The binder, an antibody Fv, covers a patch of strands and adjoining loops on a glycine cleavage T C-terminal barrel domain-containing protein. This surface mixes charged, polar and aromatic side chains. Every structure and effect on binding below is a computed estimate, and none has been measured.

Target: MTCLTLDDPDAIALDRTPILDGETTVGYVTSAEYGYSVGRCIAYGYLPTEYTDPGTSLEIQYENERYAATVRETPLFDPDGDRL

Starting design: VH: QVQLLESGGKLVKPGGSLRLSCAASGFIFNLIGMIWIRQAPGKGLEWISYINANGDKAIYADSLMGRFTISRDNAKNSLYLQMNSLRTEDTAVYYCARDDPGDDDDDDDDDDDPHWGQGTLVTVSS VL: DIVMTQSPLSLPVTPGEPASISCRSSQSSSYGVDTKFLEWYLQKPGQSPQLLIYLASYRYSGVPDRFSGSGSGTDFTLKISRVEAEDAGVYYCMQFEKYISTFGGGTKVEIK

The two are predicted to dock like this:
């Protein structure tokens, strides 16, 4: 389980949408919610280990649009709560 | 340690109802969608339903004809399948599964964790 | 509705020889990208299915490296480089598209 934030504060993510590295699908979103402490949507998803380093830049597909997303620290162990 | 345990399968008569449960542990249940799959005796695997992480979206195989309802209780880490108007062709082993390949939800990246439960048998017969 | 077609339906294999199973989807992804939302499962006799491959090509943890998945779009392949006796069982592909999942009909691998 990996945590991402959408770079655009107005962007949203939906479950079962692809997570992309360029033209390659590398995972998918399992849930998403608005993160009030970070002021943007938080997406949780499955990614292979090589894509889970915090700061990794990926995209989330929503309909026919791509939205920039940034991998955050492992969501299960974020002590600050604003990274969940 | 991820665990999925189905329960509630039993013998029922055609036209009857039955509720299956799936107890989940070892991962953050409310961040993951869940699915039900069944396998009739001697047959292949058939997906029957999906429910998203917060439980506000449920999708069903067309073959169910509106007879089944998937639900979840995230406070109890439990998934349910309400089956109504049961028919003999609903006889199967029913599995619950996570909607991801599955690892546990801590830093211990143990990918040996089970993806599916062991199943519960529903028999619909006169 | 997506139809997943597996071939062959039955595959007798001598231990130590390679095996190849194909899975074809009736339609490409509606997202406008190659999602690769395809998984391979093995059901050994008397057991529940176990995940082997996800995202078409990623090996699940604990799965031996003799298993490999490949493919994209509508055509996918599972290969076993050297079959062992414990590999006997029925192999299923599964594709999900949005919220609907579809299994292939299965390929029975028998050890000769």

Binder residues are marked HC (heavy chain) or LC (light chain) and numbered sequentially along each chain. Each trial mutates the running best, initially the starting design.

## Trial 1: HC D107S and LC K98W

HC D107, in CDR-H3, has no steady target contact, while LC K98, in CDR-L3, makes a backbone hydrogen bond to target R16. Do these mutations improve predicted binding, or are they a liability?

Result: Neither; they are predicted to be neutral, and the running best stands. LC W98 keeps the bond and adds packing on target T17, while HC S107 makes no lasting contact. A backbone bond can plausibly survive a very different side chain.

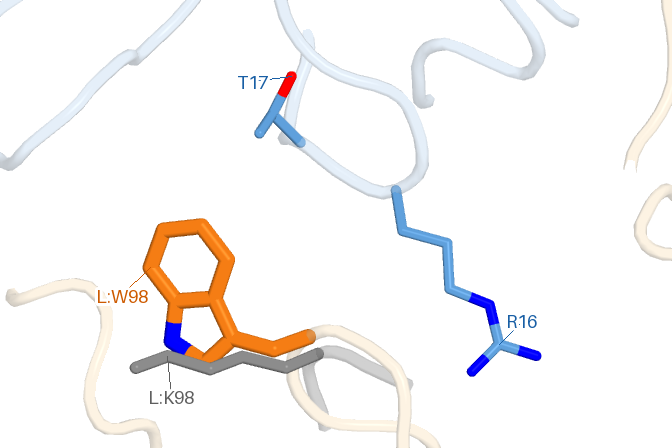
LC K98W beside target R16 and T17, with the old side chain gray, the new one orange and target residues blue. Here and below, any dashes link polar atoms that lie close in one sampled model; the discussion ignores those that don't recur across predictions.

## Trial 2: HC Y50L and LC D34P

HC Y50, in CDR-H2, hydrogen-bonds to target D15 and lies against R16. LC D34, in CDR-L1, makes a backbone hydrogen bond to target T25. Does this pair favour or disfavour binding?

Result: It is predicted to disfavour binding and is dropped. Both new residues only graze the target, and the salt bridge from HC K57 to target D15 disappears. Leucine lacks tyrosine's hydroxyl and proline restricts the backbone, so either could be responsible.

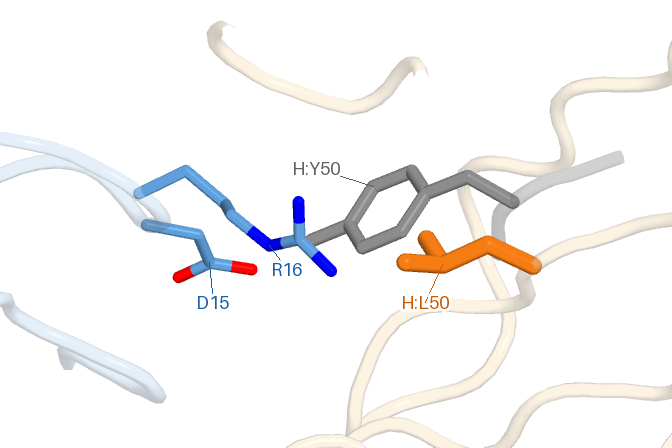
HC Y50L with target D15 and R16.

## Trial 3: HC Y50K and HC D103Y

HC Y50 again starts against target D15 and R16, while HC D103, in CDR-H3, has no stable contact. Is this variant predicted to strengthen or weaken binding?

Result: Predicted to weaken it greatly, so it is discarded. No reliable bound arrangement emerges. Lysine may sit poorly beside the positive target R16, but its effect cannot be separated from that of the new tyrosine.

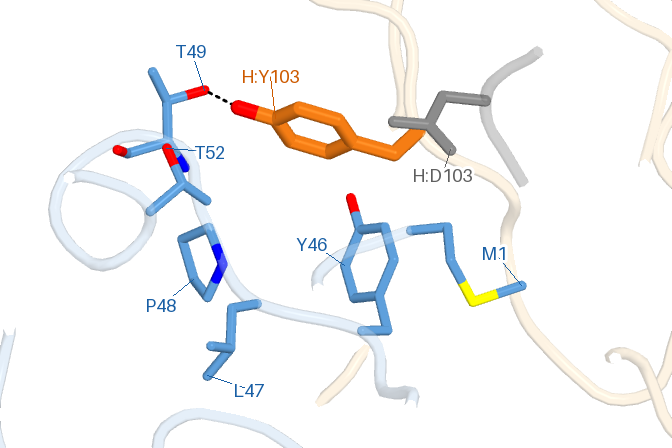
HC D103Y with target residues including M1, Y46 and P48.

## Trial 4: HC D107E and LC Y58A

HC D107 has no steady partner, and LC Y58, in CDR-L2, rests on target P48. Do these mutations help binding, or are they a liability?

Result: Neither; predicted binding is about the same, and the running best stays. Neither new residue holds a target contact, which suggests that the packing on target P48 contributes little.

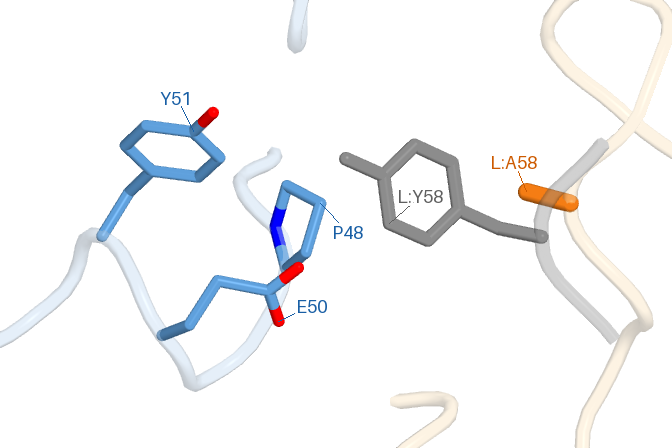
LC Y58A with target P48, E50 and Y51.

## Trial 5: LC D34P and LC T35A

Both CDR-L1 residues make backbone hydrogen bonds to target T25, and LC T35 also contacts target P18. Does this pair favour or disfavour binding?

Result: The prediction is that it disfavours binding, so it is not kept. LC P34 retains a bond to target T25 and reaches E23, but LC A35 only brushes T25. HC D99 and LC Y99 also lose backbone bonds to target Y28 and R16, respectively. Reshaping this loop may shift the wider interface.

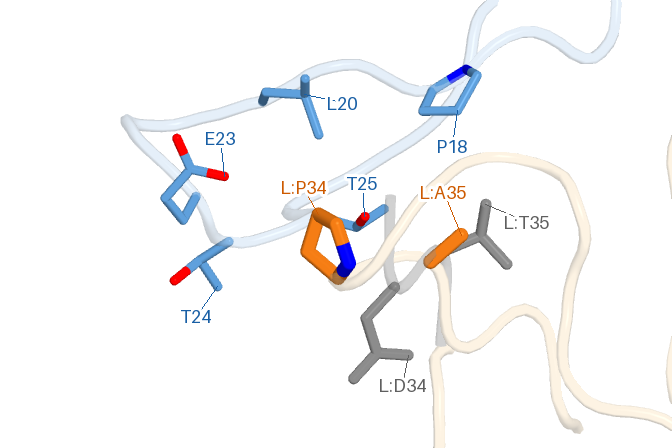
LC D34P and T35A with target residues including P18, E23 and T25.

## Trial 6: HC D104L and LC Y31P

HC D104, in CDR-H3, has no steady contact in this design. LC Y31, in CDR-L1, hydrogen-bonds to the backbone of target R16, bonds through its own backbone to Q61, and nestles against T17, P18 and Q61. Is this variant expected to strengthen or weaken binding?

Result: Expected to weaken it sharply, and it is set aside. The complex cannot be modelled with confidence. Proline has neither tyrosine's reach nor a backbone NH, a plausible cause, though HC D104L may contribute.

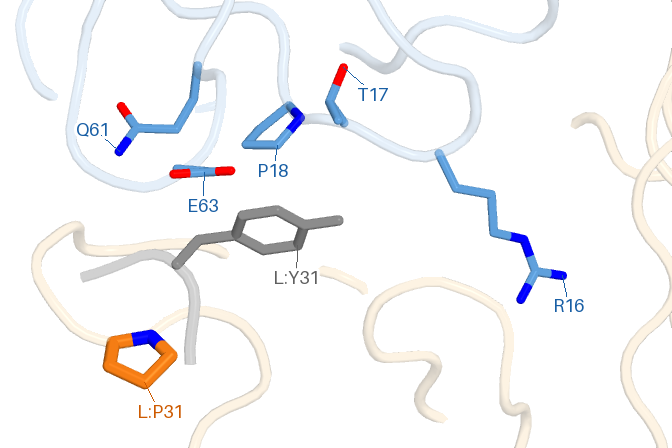
LC Y31P laid onto the earlier design's pose, with target residues including R16, P18 and Q61.

## Trial 7: HC D100Q and LC Y31R

HC D100, in CDR-H3, lies against target Y28 and T30. LC Y31 spans target R16, T17, P18 and Q61. Do these mutations improve binding, or are they a liability?

Result: They greatly improve predicted binding, and the variant becomes the running best. HC Q100 keeps the old packing, extends it to target Y46 and hydrogen-bonds to the Y28 backbone. LC R31 preserves the bonds to target R16 and Q61 and the packing on T17 and P18. Target Y46 loses contacts with HC P101 and LC Y54.

Glutamine is longer than aspartate and can donate a hydrogen bond, while arginine, like tyrosine, is a long donor. Both could help, and neither is tested alone.

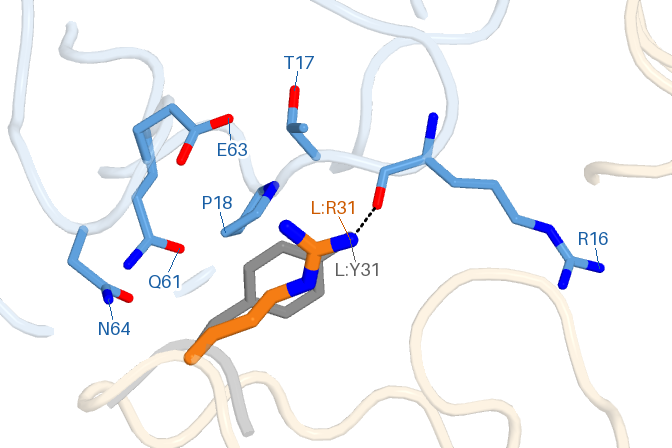
LC Y31R with target residues including R16, T17, P18 and Q61.

## Trial 8: HC G33K and LC T35H

HC G33, in CDR-H1, just grazes target T30, and LC T35 makes a backbone bond to target T25. Does this pair favour or disfavour binding?

Result: It strongly disfavours predicted binding and is dropped. No trustworthy placement on the target is found. Both side chains grow, so crowding is a possible explanation.

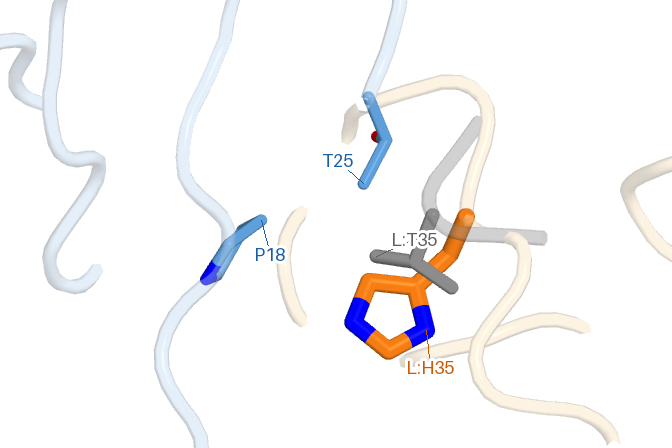
LC T35H with target P18 and T25.

## Trial 9: LC Y58R and LC Y99H

LC Y58 rests on target P48. LC Y99, in CDR-L3, lies against target D15 and R16, with hydrogen bonds to both. Is this variant predicted to strengthen or weaken binding?

Result: Predicted to weaken it greatly; the running best stands. LC R58 stays on target P48 and gains a salt bridge to E50. LC H99, however, retains only the backbone bond to target R16, and HC K57 loses its bridge to D15. Since LC Y58A was tolerated, the loosened hold on target D15 is the likelier cause.

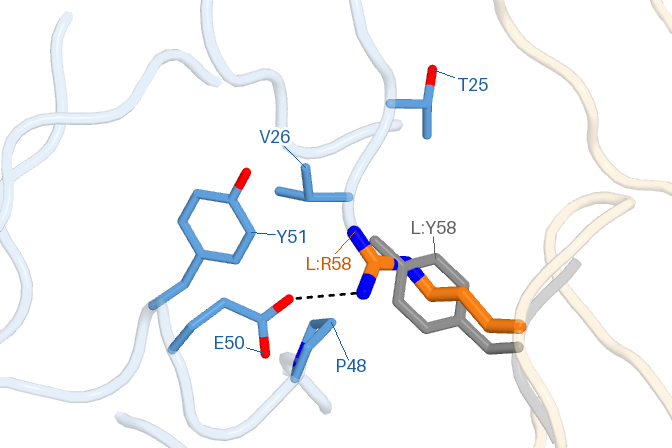
LC Y58R with target residues including P48 and E50.

## Trial 10: HC L31K and LC S101D

HC L31, in CDR-H1, contacts target M1 and Y44 and makes backbone hydrogen bonds to T30 and S31. LC S101, in CDR-L3, is only marginally in touch with target R16. Do these mutations improve binding, or are they a liability?

Result: They improve predicted binding, and both enter the running best. HC K31 keeps leucine's contacts and adds a salt bridge to target E33, while LC D101 forms one with target R16. LC Y99 trades its backbone bond to target R16 for a further bond to D15. Matching opposite charges while preserving packing probably explains the gain, though each mutation's share is unknown.

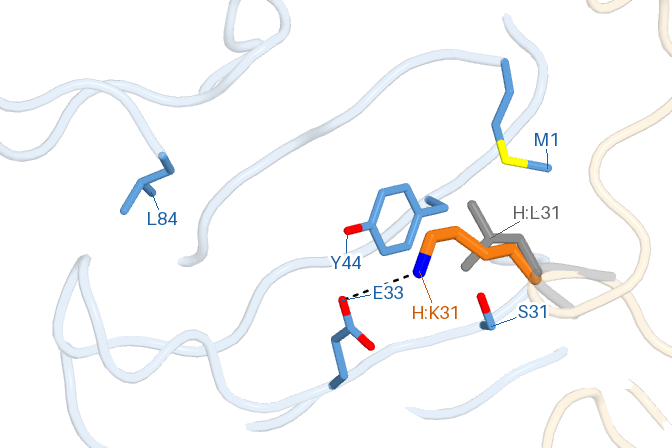
HC L31K with target residues including M1, S31, E33 and Y44.

## Trial 11: HC K31F and LC T35N

HC K31 pairs with target E33 and contacts M1, T30, S31 and Y44. LC T35 bonds to target T25. Does this pair favour or disfavour binding?

Result: It is computed to disfavour binding strongly and is discarded. HC F31 keeps the backbone bonds and target Y44, but loses E33 and M1. LC N35 holds no steady contact, and HC Q100 loses its bond to target Y28. The missing charge and a disturbed CDR-L1 may both matter.

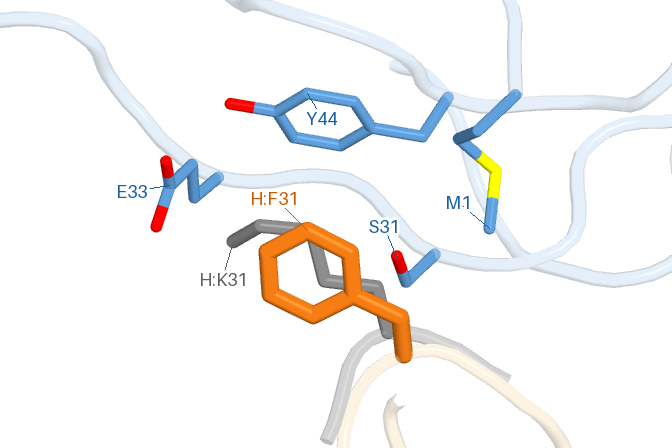
HC K31F with target M1, S31, E33 and Y44.

## Trial 12: LC T35L and LC K98Y

LC T35 and LC K98 make backbone hydrogen bonds to target T25 and R16, respectively. Is this variant predicted to strengthen or weaken binding?

Result: Predicted to weaken it greatly, so it is not kept. Both bonds survive and LC L35 adds packing on target P18, yet HC Q100 loses its bond to target Y28 and LC R31 leaves T17. Because LC 98 tolerated tryptophan in an earlier design, suspicion falls on replacing the small, polar threonine.

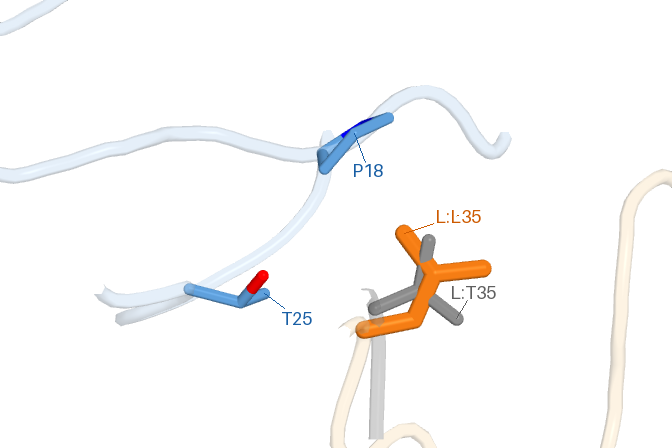
LC T35L with target P18 and T25.

## Trial 13: LC D34N and LC Y58N

LC D34 bonds through its backbone to target T25, and LC Y58 sits on target P48. Do these mutations help binding, or are they a liability?

Result: They are a predicted liability and are dropped. LC N34 keeps its bond and adds one to target E23, but neighbouring LC T35 lets go of T25. LC N58 leaves target P48, a loss tolerated earlier, so the aspartate may matter for positioning CDR-L1.

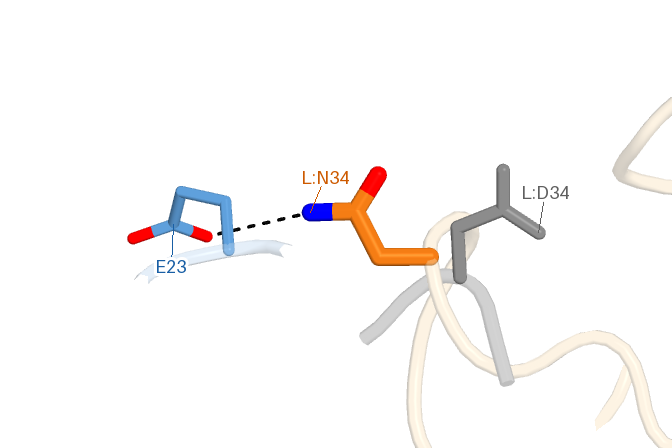
LC D34N with target E23.

## Trial 14: HC I28E and HC N52F

HC I28, in CDR-H1, leans on target M1, and HC N52, in CDR-H2, skims target D15. Does this pair favour or disfavour binding?

Result: It does neither in the prediction, and the running best stays. HC E28 still contacts target M1, HC F52 lies against D15, and HC A53 gains a backbone bond to D15. The salt bridges from HC K31 and HC K57 vanish, so gains and losses may cancel.

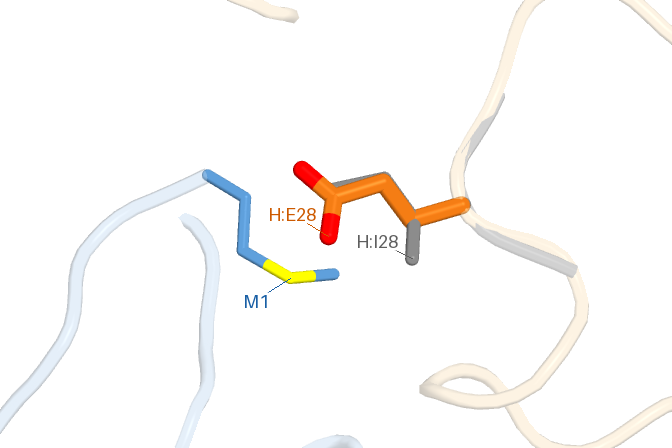
HC I28E with target M1.

## Trial 15: HC I28V and HC P101V

HC I28 contacts target M1, while HC P101, in CDR-H3, now only brushes target Y28 and Y46. Is this variant expected to strengthen or weaken binding?

Result: Expected to weaken it, and it is set aside. HC V28 scarcely reaches target M1. HC V101 and HC D99 gain contacts with target Y28, but HC Q100 loses both its packing and its hydrogen bond there. Proline may help shape the loop for its neighbours.

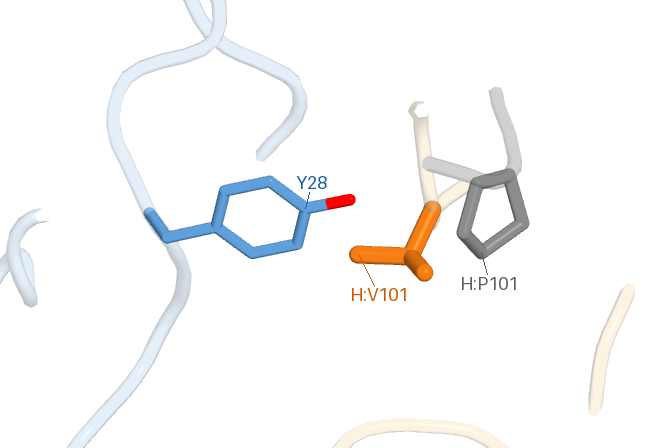
HC P101V with target Y28.

## Trial 16: HC P101F and HC D104L

HC P101 lightly touches target Y28 and Y46. In the running best, HC D104 hydrogen-bonds to the target M1 backbone and to Y46, against which it also rests. Do these mutations improve binding, or are they a liability?

Result: They are a large predicted liability and are discarded. HC F101 settles against target G27 and Y28, while HC L104 keeps only the packing on Y46. Extra nonpolar contact apparently cannot offset the lost hydrogen bonds, the lost proline, or both.

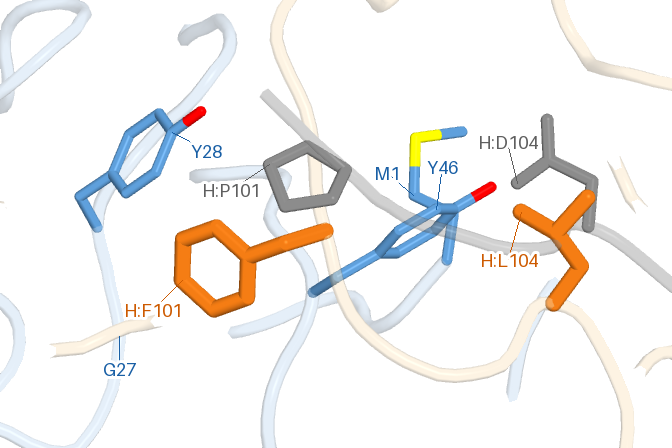
HC D104L and P101F with target M1, G27, Y28 and Y46.

## Trial 17: HC D99N and LC D34G

HC D99, in CDR-H3, lies against target R16, forms a salt bridge with it and makes a backbone bond to Y28. LC D34 bonds to target T25. Does this pair favour or disfavour binding?

Result: It strongly disfavours predicted binding, and the running best stands. No dependable complex emerges. Asparagine removes a charge facing target R16 and glycine may loosen CDR-L1, so either could contribute.

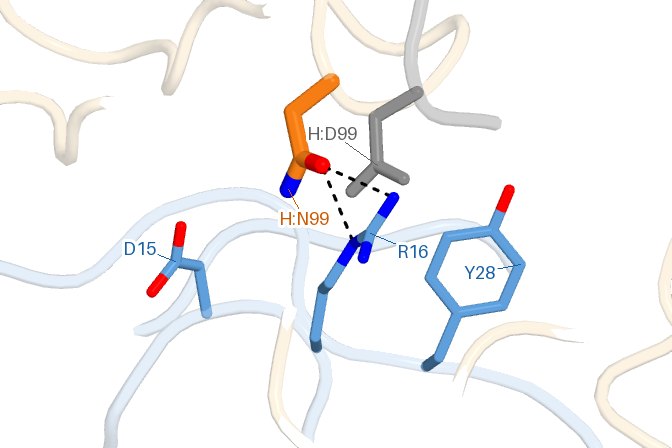
HC D99N with target D15, R16 and Y28.

## What this target wants

The overall best is the trial 10 design, carrying HC L31K, HC D100Q, LC Y31R and LC S101D. Its interface is confidently modelled, and its predicted binding is far better than the start's.

Final design: VH: QVQLLESGGKLVKPGGSLRLSCAASGFIFNKIGMIWIRQAPGKGLEWISYINANGDKAIYADSLMGRFTISRDNAKNSLYLQMNSLRTEDTAVYYCARDQPGDDDDDDDDDDDPHWGQGTLVTVSS VL: DIVMTQSPLSLPVTPGEPASISCRSSQSSSRGVDTKFLEWYLQKPGQSPQLLIYLASYRYSGVPDRFSGSGSGTDFTLKISRVEAEDAGVYYCMQFEKYIDTFGGGTKVEIK

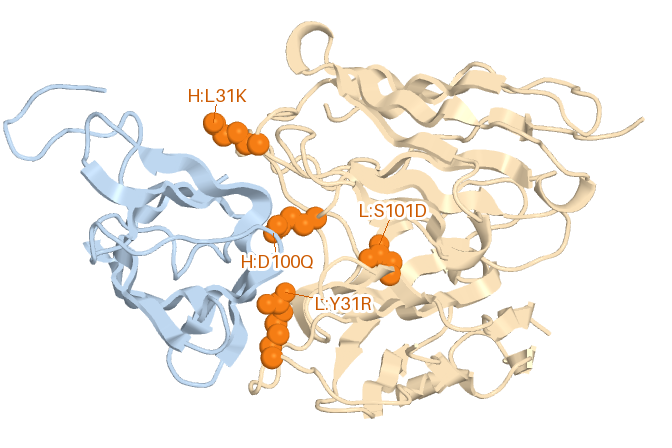
The final complex, with the target pale blue, the binder pale orange and side chains that differ from the start as orange spheres.

The predictions favour acidic side chains at HC 99 and LC 101 facing target R16, with LC F96 packed alongside. Target D15 is served by the tyrosines at HC 50 and LC 99 and the lysine at HC 57. At HC 31, lysine combines packing on target M1 and Y44 with a charge for E33.

Long hydrogen-bond donors appear to suit HC 100, where glutamine reaches the target Y28 backbone, and LC 31, where arginine reaches the R16 backbone. Aspartate at HC 104 supplies polar contacts to target M1 and Y46.

The predictions also favour keeping LC D34 and LC T35 beside target T25, and HC P101 in its loop. Every variant replacing one of these fares worse, although mutations always come in pairs, so individual blame is uncertain. HC 107, LC 58 and LC 98 tolerate some substitutions. Avoid proline in the contacting stretch of CDR-L1, bulk at HC 33 or LC 35, and new contacts that cost established hydrogen bonds around target D15, T25 and Y28.